The nanobody covered a surface of L-rhamnose mutarotase made up of a long loop rich in acidic residues and prolines, a neighboring helix, and a hydrophobic patch that included methionines from the target's strands. All structures and binding effects described here were computed, and none was measured.

Target sequence: MNMPDKKIIILHVDLAEDKSKIQEYIDYHADVWPEVIEDLRKRPVGRMRIYNSNNRLVMLLEVEKDFNIEDGIHIEPPQPKVAEWSTAMTPLLKKLENGKIDEWAPMNIVFDTKDYYQ

Starting nanobody: QVQLQESGGGLVQAGGSLRLSCTTSGLTLDNVILSWFRQAPGEEREFVGAIYGSSGRTDYADSVKGRFTISRDNAKNTFYLQMNSLKTEDTAVYYCAALERVSKIFGLYEAYWGQGTQVTVSS

Backbone model:
Amino acid sequence: MNMPDKKIIILHVDLAEDKSKIQEYIDYHADVWPEVIEDLRKRPVGRMRIYNSNNRLVMLLEVEKDFNIEDGIHIEPPQPKVAEWSTAMTPLLKKLENGKIDEWAPMNIVFDTKDYYQ
Amino acid sequence: QVQLQESGGGLVQAGGSLRLSCTTSGLTLDNVILSWFRQAPGEEREFVGAIYGSSGRTDYADSVKGRFTISRDNAKNTFYLQMNSLKTEDTAVYYCAALERVSKIFGLYEAYWGQGTQVTVSS
């Protein structure tokens, strides 16, 4: 019998190492556009929380147990305001040595005290 | 390299019409949203309208619906903003942009901008 039907996945991404860009990202997320919030409600995900330290972002994302992040979570085509929002976010992300921007990537658990406790 | 160049701006009387053009190079049209924005002095940049490269579907800001029309000519790598029934509040620098998808999981876009063209609507 399968009782739980949701899980939390952890993702990370780096912002540019520019203090003004880091602050700009934070400021945007302090007052997210209504169209972006509406779009998020339609995605196949639950609660989304983003944490910041220096230029590092970590996301806690609630999903269904059988969810596969590699299928993507965005809606195509986006509303124009959602596309506009994303064009404001993209320059704030770290540029990698290969010329591409950094992308949200899942993290693996490496330690859980549950595995040691009765 | 991606380049966008606006043309067609100028001075027009209220009630008149003007057609802006945006010529593009270095773009692949899959997953590209071709957009127009405008900015009046002291104001934030405002979305005007967009045409989706894949479907040809259009969307417009409420302030211009029914008056402005976006179209494209893929053979010329050009898209247009037809502005009719112009009002003095339409006075702004108009920018074309191409929004290209650069993220698989979260659907992020990168914007490529033209230099802008001035539109002045006099009463």
């Amino acid at each position: 019998m399968n009782m739980p039907d949701k899980k939390i996945i952890i993702l990370h991404v780096d912002l540019a190492e520019d203090k003004s860009k880091i602050q700009e990202y934070i400021d945007y997320h302090a007052d997210v556009w209504p169209e972006v919030i509406e779009d998020l409600r339609k995605r196949p995900v639950g609660r989304m929380r983003i944490y910041n330290s220096n230029n590092r972002l970590v996301m806690l994302l609630e999903v269904e147990k059988d969810f596969n992040i590699e299928d993507g979570i965005h809606i195509e085509p986006p509303q124009p305001k959602v596309a506009e929002w994303s064009t404001a976010m993209t320059p704030l992300l770290k540029k990698l040595e290969n010329g591409k921007i950094d992308e949200w990537a899942p993290m693996n658990i490496v330690f859980d005290t549950k595995d040691y406790y009765q | 390299q991606v380049q966008l160049q606006e043309s067609g701006g100028g001075l027009v009387q209220a009630g008149g019409s003007l057609r802006l053009s945006c010529t593009t190079s270095g773009l692949t049209l899959d997953n590209v949203i071709l957009s127009w924005f405008r900015q009046a002095p002291g104001e934030e940049r405002e979305f005007v309208g967009a045409i989706y490269g894949s479907s040809g579907r259009t969307d417009y800001a409420d302030s211009v619906k029914g008056r402005f029309t976006i179209s494209r000519d893929n053979a010329k790598n050009t898209f247009y903003l037809q502005m009719n029934s112009l009002k003095t509040e339409d006075t702004a620098v108009y920018y074309c942009a191409a929004l290209e998808r650069v993220s698989k999981i979260f659907g992020l876009y990168e914007a490529y901008w033209g230099q802008g063209t001035q539109v002045t609507v006099s009463s």

Residues are numbered sequentially along each chain, not by an antibody scheme, and belong to the binder unless marked as the target's. Initially, CDR3 reached the hydrophobic patch through I105 and F106 and spanned the loop and helix through Y109, while I33 in CDR1 and Y52 in CDR2 lay against the loop's prolines. Each step introduced mutations into the template, the best design up to that point.

The first step, I105L+G107T, was predicted to give the target a looser partner. In CDR3, I105 had rested against target I69 and formed backbone hydrogen bonds with target I73 and H74, while G107 had grazed target H74 and S86. Shifting a branch point and adding a side chain nearby may have disturbed that backbone, but the variant had no reliable pose to show it. The template was kept.

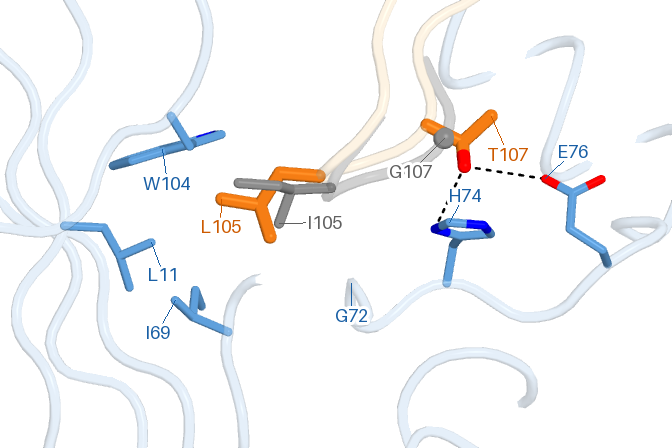
I105L+G107T is shown with target L11, I69, G72, H74, E76 and W104, with old side chains gray, new ones orange and target residues blue. Each close-up shows one of several predicted models, with close polar atoms joined by dashes; the description keeps to bonds found in a majority of the models.

The modelled binding of R101K+L108I+Y109A fell far below the template's. R101 had formed a hydrogen bond with target H74 and a salt bridge with target E76, and L108 had touched target S86. Y109 had hydrogen-bonded to target E76 and lain across target P78, A83 and S86. Losing that ring was the most drastic change, although the new contacts were uncertain and no single mutation could be blamed.

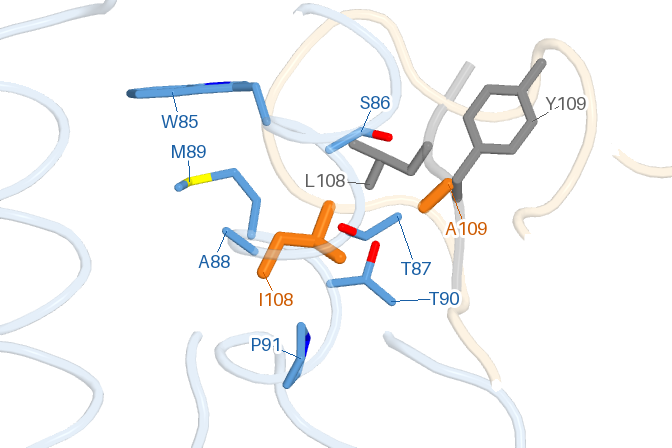
L108I+Y109A is overlaid on the template's pose beside target S86, T87, M89 and T90.

R57Y+K104L was a predicted loss for binding. R57 in CDR2 had only brushed target P77, and K104 had bonded to target H74 through its backbone, so the old contacts explained little and the new ones were unresolved. Both mutations removed positive charge near an acidic loop, which may have mattered.

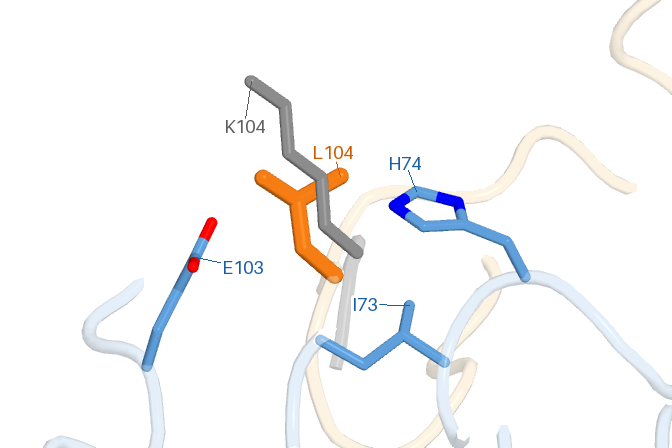
K104L is shown with target I73, H74 and E103.

Placed in the template, Y52V+V102Y+G107N seemed strongly unfavorable to computed binding. Y52 had leaned on target P77 and hydrogen-bonded to the backbone of target P78, and V102 had met target I101. Valine at 52 lacked the hydroxyl for such a bond, while the other mutations added bulk to CDR3. Without a dependable pose, these effects could not be separated.

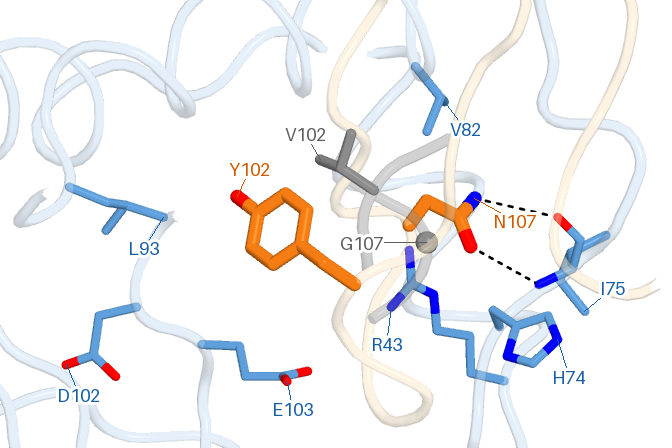
V102Y+G107N is shown with target R43, H74, L93 and E103.

Variant G107L+L108F behaved in the prediction as a severely compromised binder. Both positions had faced target S86 on the helix, and their new contacts could not be established. Threonine, asparagine and leucine at 107 had now all appeared in poorer variants, suggesting a need for glycine's small size or backbone freedom, though none was tested alone.

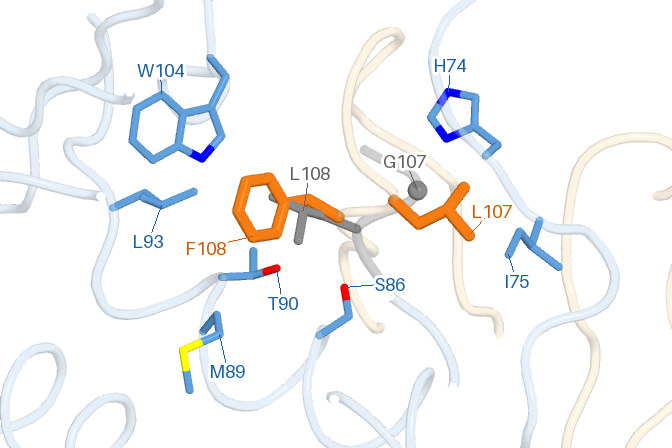
G107L+L108F is shown with target H74, S86, M89 and L93.

V102I+I105L was expected to disfavor complex formation greatly. The original residues had touched target I101 and I69, respectively, and both replacements stayed aliphatic, yet the variant could not be placed with confidence. This second setback involving I105L suggested that shape mattered here as well as hydrophobicity.

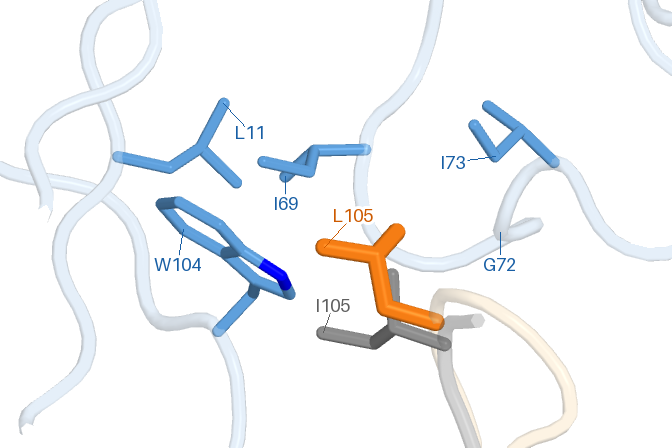
I105L is shown with target L11, I69, G72, I73 and W104.

Engineering Y52F+S103Y into the binder made it a much looser predicted partner. Phenylalanine retained the ring that had met target P77 but could not hydrogen-bond to the backbone of target P78. Tyrosine put a large group at CDR3 position 103, where serine had scarcely reached target E103. Either could have contributed, and the binding geometry remained uncertain.

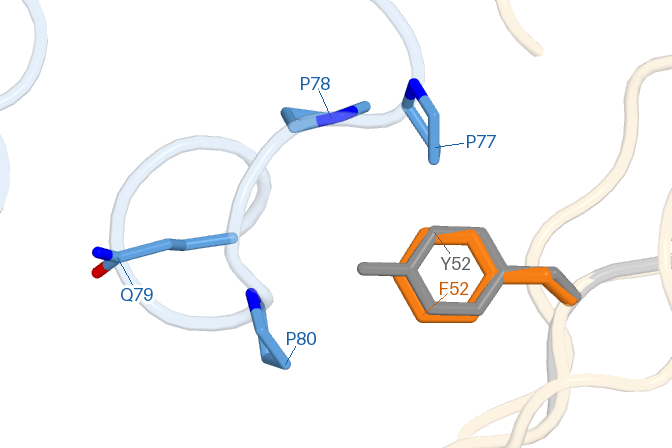
Y52F is overlaid on the template's pose beside target P77, P78, Q79 and P80.

The R57V+L108D+Y109W variant greatly underperformed the template in computed binding. No trustworthy pose emerged, but aspartate introduced a charge where leucine had rested on target S86, and tryptophan lacked the tyrosine hydroxyl suited to target E76. R57 had little contact to lose. The starting design remained the template.

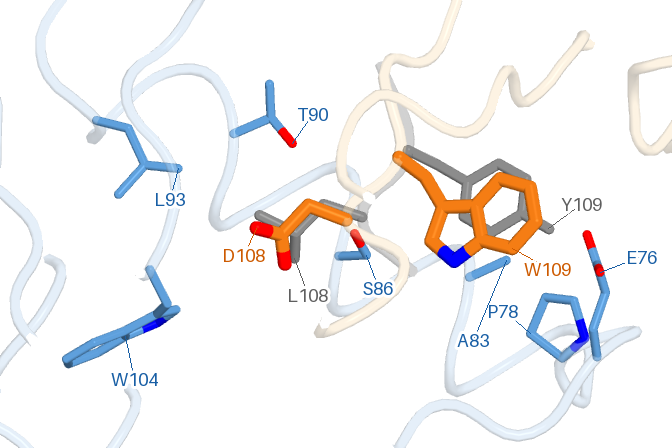
L108D+Y109W is shown with target E76, P78, A83, S86 and T90.

Y52S+R101L+L108Y was a predicted gain for binding. Y108 kept the contact with target S86 and extended along the helix to target M89 and to L93 beyond it, nonpolar partners that suit an aromatic ring. L101 gave up arginine's hydrogen bond and salt bridge and instead lay against target H74. S52 exchanged tyrosine's contacts with the prolines for a hydrogen bond to target E76.

The surroundings adjusted as well. S54 also bonded to target E76, and I33 settled against target E76 and P77, while F37, D59 and L99 lost their packing with target E84, P80 and A83, respectively. Small hydroxyl groups thus appeared to take over the carboxylate that arginine had released. The credit belonged to the set, and all three mutations entered the template.

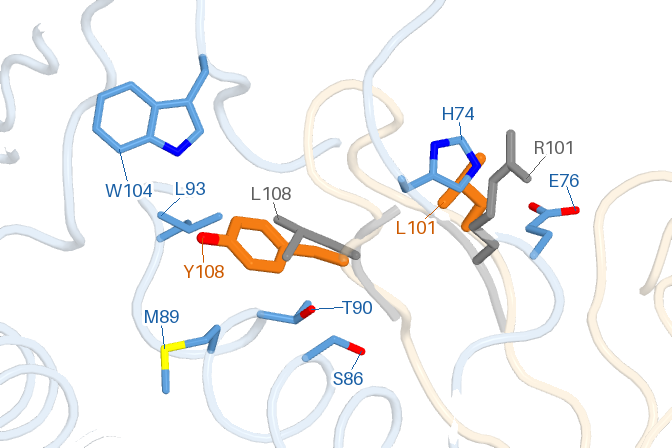
R101L+L108Y is shown with target H74, E76, S86, M89 and L93.

In this new template, V102Y+I105A+F106Y appeared highly unfavorable to predicted binding. V102 had contacted target T90 and I101, I105 had contacted target I69 and W104, and F106 had nestled among target M48, M59, I73 and W104. The variant's placement was unclear, but trimming isoleucine and bringing a hydroxyl into hydrophobic surroundings were both plausible costs, as was the added bulk at 102.

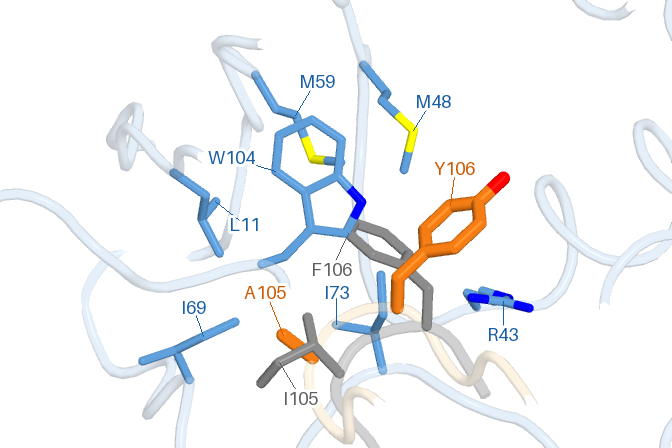
I105A+F106Y is shown with target M48, M59, I69, I73 and W104.

Variant I105G+Y109F+A111S was modelled as a badly weakened binder. Glycine removed the side chain that had met target I69 and W104, and phenylalanine removed the hydroxyl available to target E76. A111, late in CDR3, had only skimmed target T87. The first two changes seemed the likelier causes, though no secure pose confirmed this.

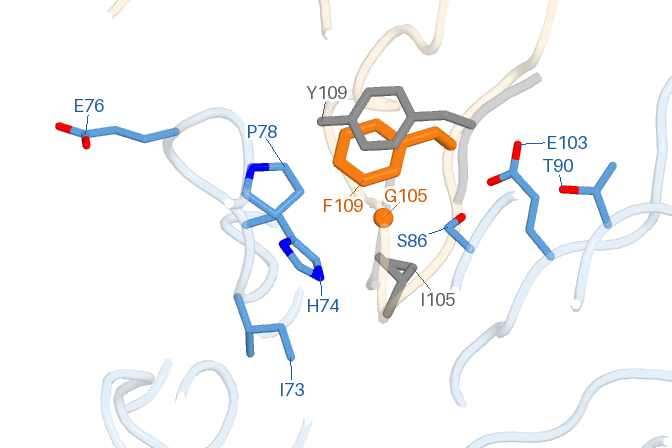
I105G+Y109F is shown with target I73, H74, E76, P78 and S86.

I105T+Y109N likely disfavored complex formation, by a large computed margin. Threonine preserved isoleucine's branching but offered less nonpolar surface to target I69 and W104. Asparagine could still form hydrogen bonds but lacked the reach and the ring with which tyrosine had met target E76 and P78. The new contacts were undetermined, but partial resemblance apparently did not suffice.

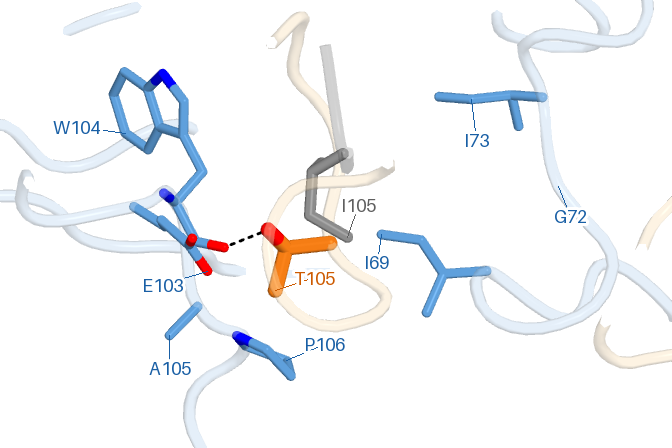
I105T is shown with target I69, G72, I73, E103 and W104.

With D59K+I105P+Y109W, the target was predicted to find the binder a far looser partner. Proline lacked the amide hydrogen that could serve the backbone pairing with target I73, and tryptophan again replaced the tyrosine beside target E76. D59K reversed a CDR2 charge at the fringe of the interface, near target P77. The variant gave no convincing pose, and the template stood.

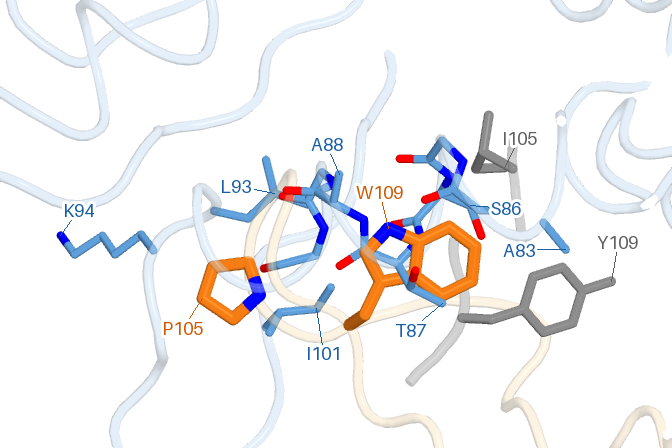
I105P+Y109W is overlaid on the template's pose beside target A83, S86, T87, T90 and L93.

The predicted binding of S55H+F106M roughly paralleled the template's. M106 retained the packing with target M48, M59 and W104 and the backbone hydrogen bond to target R43, though it lost target I73. In CDR2, H55 just reached target E76, where serine had made no lasting contact. Flexible, nonpolar methionine seemed an adequate substitute for the ring, but the pair was not carried forward.

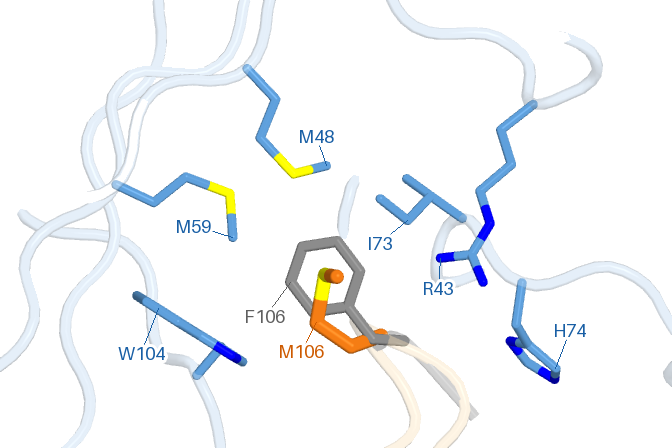
F106M is shown with target R43, M48, M59, I73 and W104.

S52Y+F106I was a loss for computed binding. I106 still touched target I73 and W104 but no longer met target M48 and M59, probably because it was too short. Y52 regained the prolines, target P77 and P78, at the expense of serine's bond to target E76. I33 drew away from target E76 and P77, as did L101 from target H74. New packing by R57, Y108 and A111, on target P77, T90 and T87 respectively, evidently did not compensate.

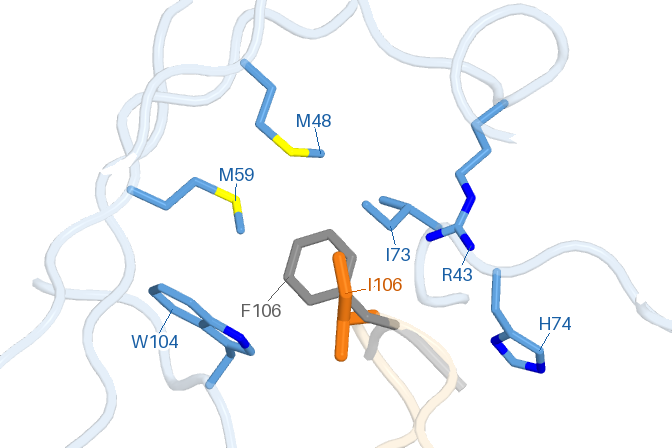
F106I is shown with target R43, M48, M59, I73 and W104.

V32S+F106M, when placed in the template, seemed favorable to modelled binding. M106 this time preserved all of phenylalanine's packing, against target M48, M59, I73 and W104. Its backbone bond to target R43 was lost, along with that of Y109 to target S86, and CDR1 position 32 made no persistent contact before or after. The contacts therefore did not explain the gain. Since F106M had been neutral alongside S55H, an indirect effect of V32S was possible but unproven. Both mutations joined the template.

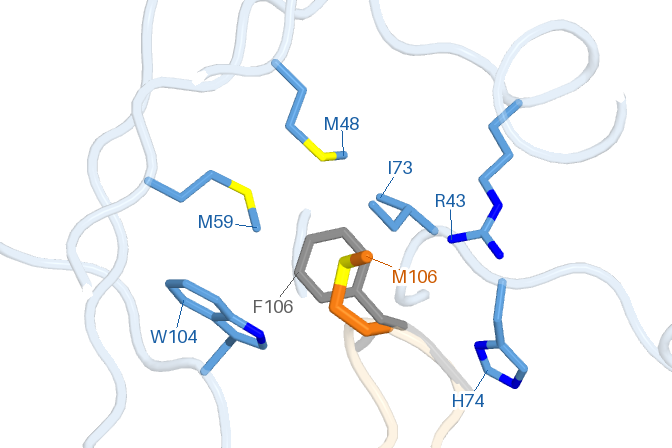
F106M is shown amid target R43, M48, M59, I73, H74 and W104.

Variant E110S+A111P behaved in the prediction as a greatly improved binder. P111 sat against target T87, which alanine had hardly reached, while S110 remained in only marginal contact with target T90, as glutamate had been. Proline may also have stiffened the end of CDR3, and removing a negative charge may have helped near an acidic surface. Neither mutation was isolated, and both were kept.

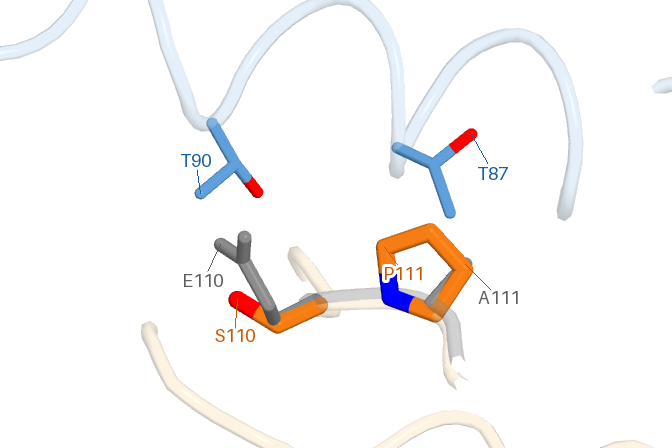
E110S+A111P is shown with target T87 and T90.

The best design overall carried V32S+Y52S+R101L+F106M+L108Y+E110S+A111P. Its interface was modelled with confidence, and it was predicted to bind far better than the starting nanobody.

Final sequence: QVQLQESGGGLVQAGGSLRLSCTTSGLTLDNSILSWFRQAPGEEREFVGAISGSSGRTDYADSVKGRFTISRDNAKNTFYLQMNSLKTEDTAVYYCAALELVSKIMGYYSPYWGQGTQVTVSS

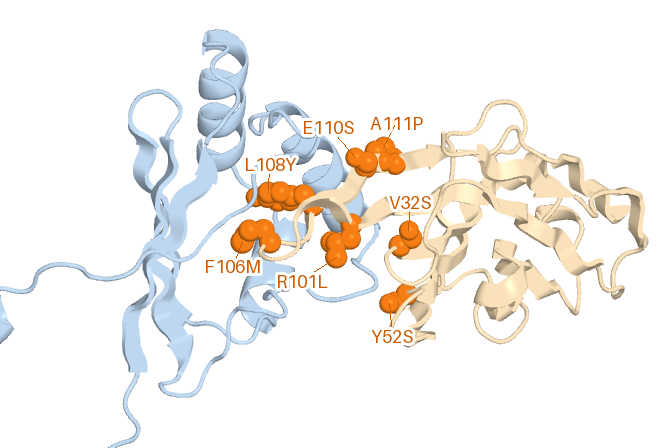
The whole final complex is shown with the target pale blue, the binder pale orange and the side chains that differ from the start as orange spheres.

The predictions favored a CDR3 that fitted the hydrophobic patch closely. Isoleucine at 105 packed against target I69 and W104 and paired its backbone with target I73, while a long nonpolar residue at 106, methionine or phenylalanine, reached target M48 and M59. Along the helix, the preferred combination was glycine at 107, tyrosine at 108 for target M89 and L93, tyrosine at 109 to link target E76 and P78 with target S86, and serine and proline at 110 and 111 beside target T90 and T87. On the long loop, it was serines at 52 and 54 bonding to target E76, with I33 against the prolines and L101 against target H74.

The predictions argued against replacing I105, G107 or Y109, enlarging V102, or putting isoleucine or tyrosine at 106. Every variant with such a change fared worse, although each also carried other mutations, so these warnings rested on combinations and were best supported at 105 and 109, where many different side chains had been tried.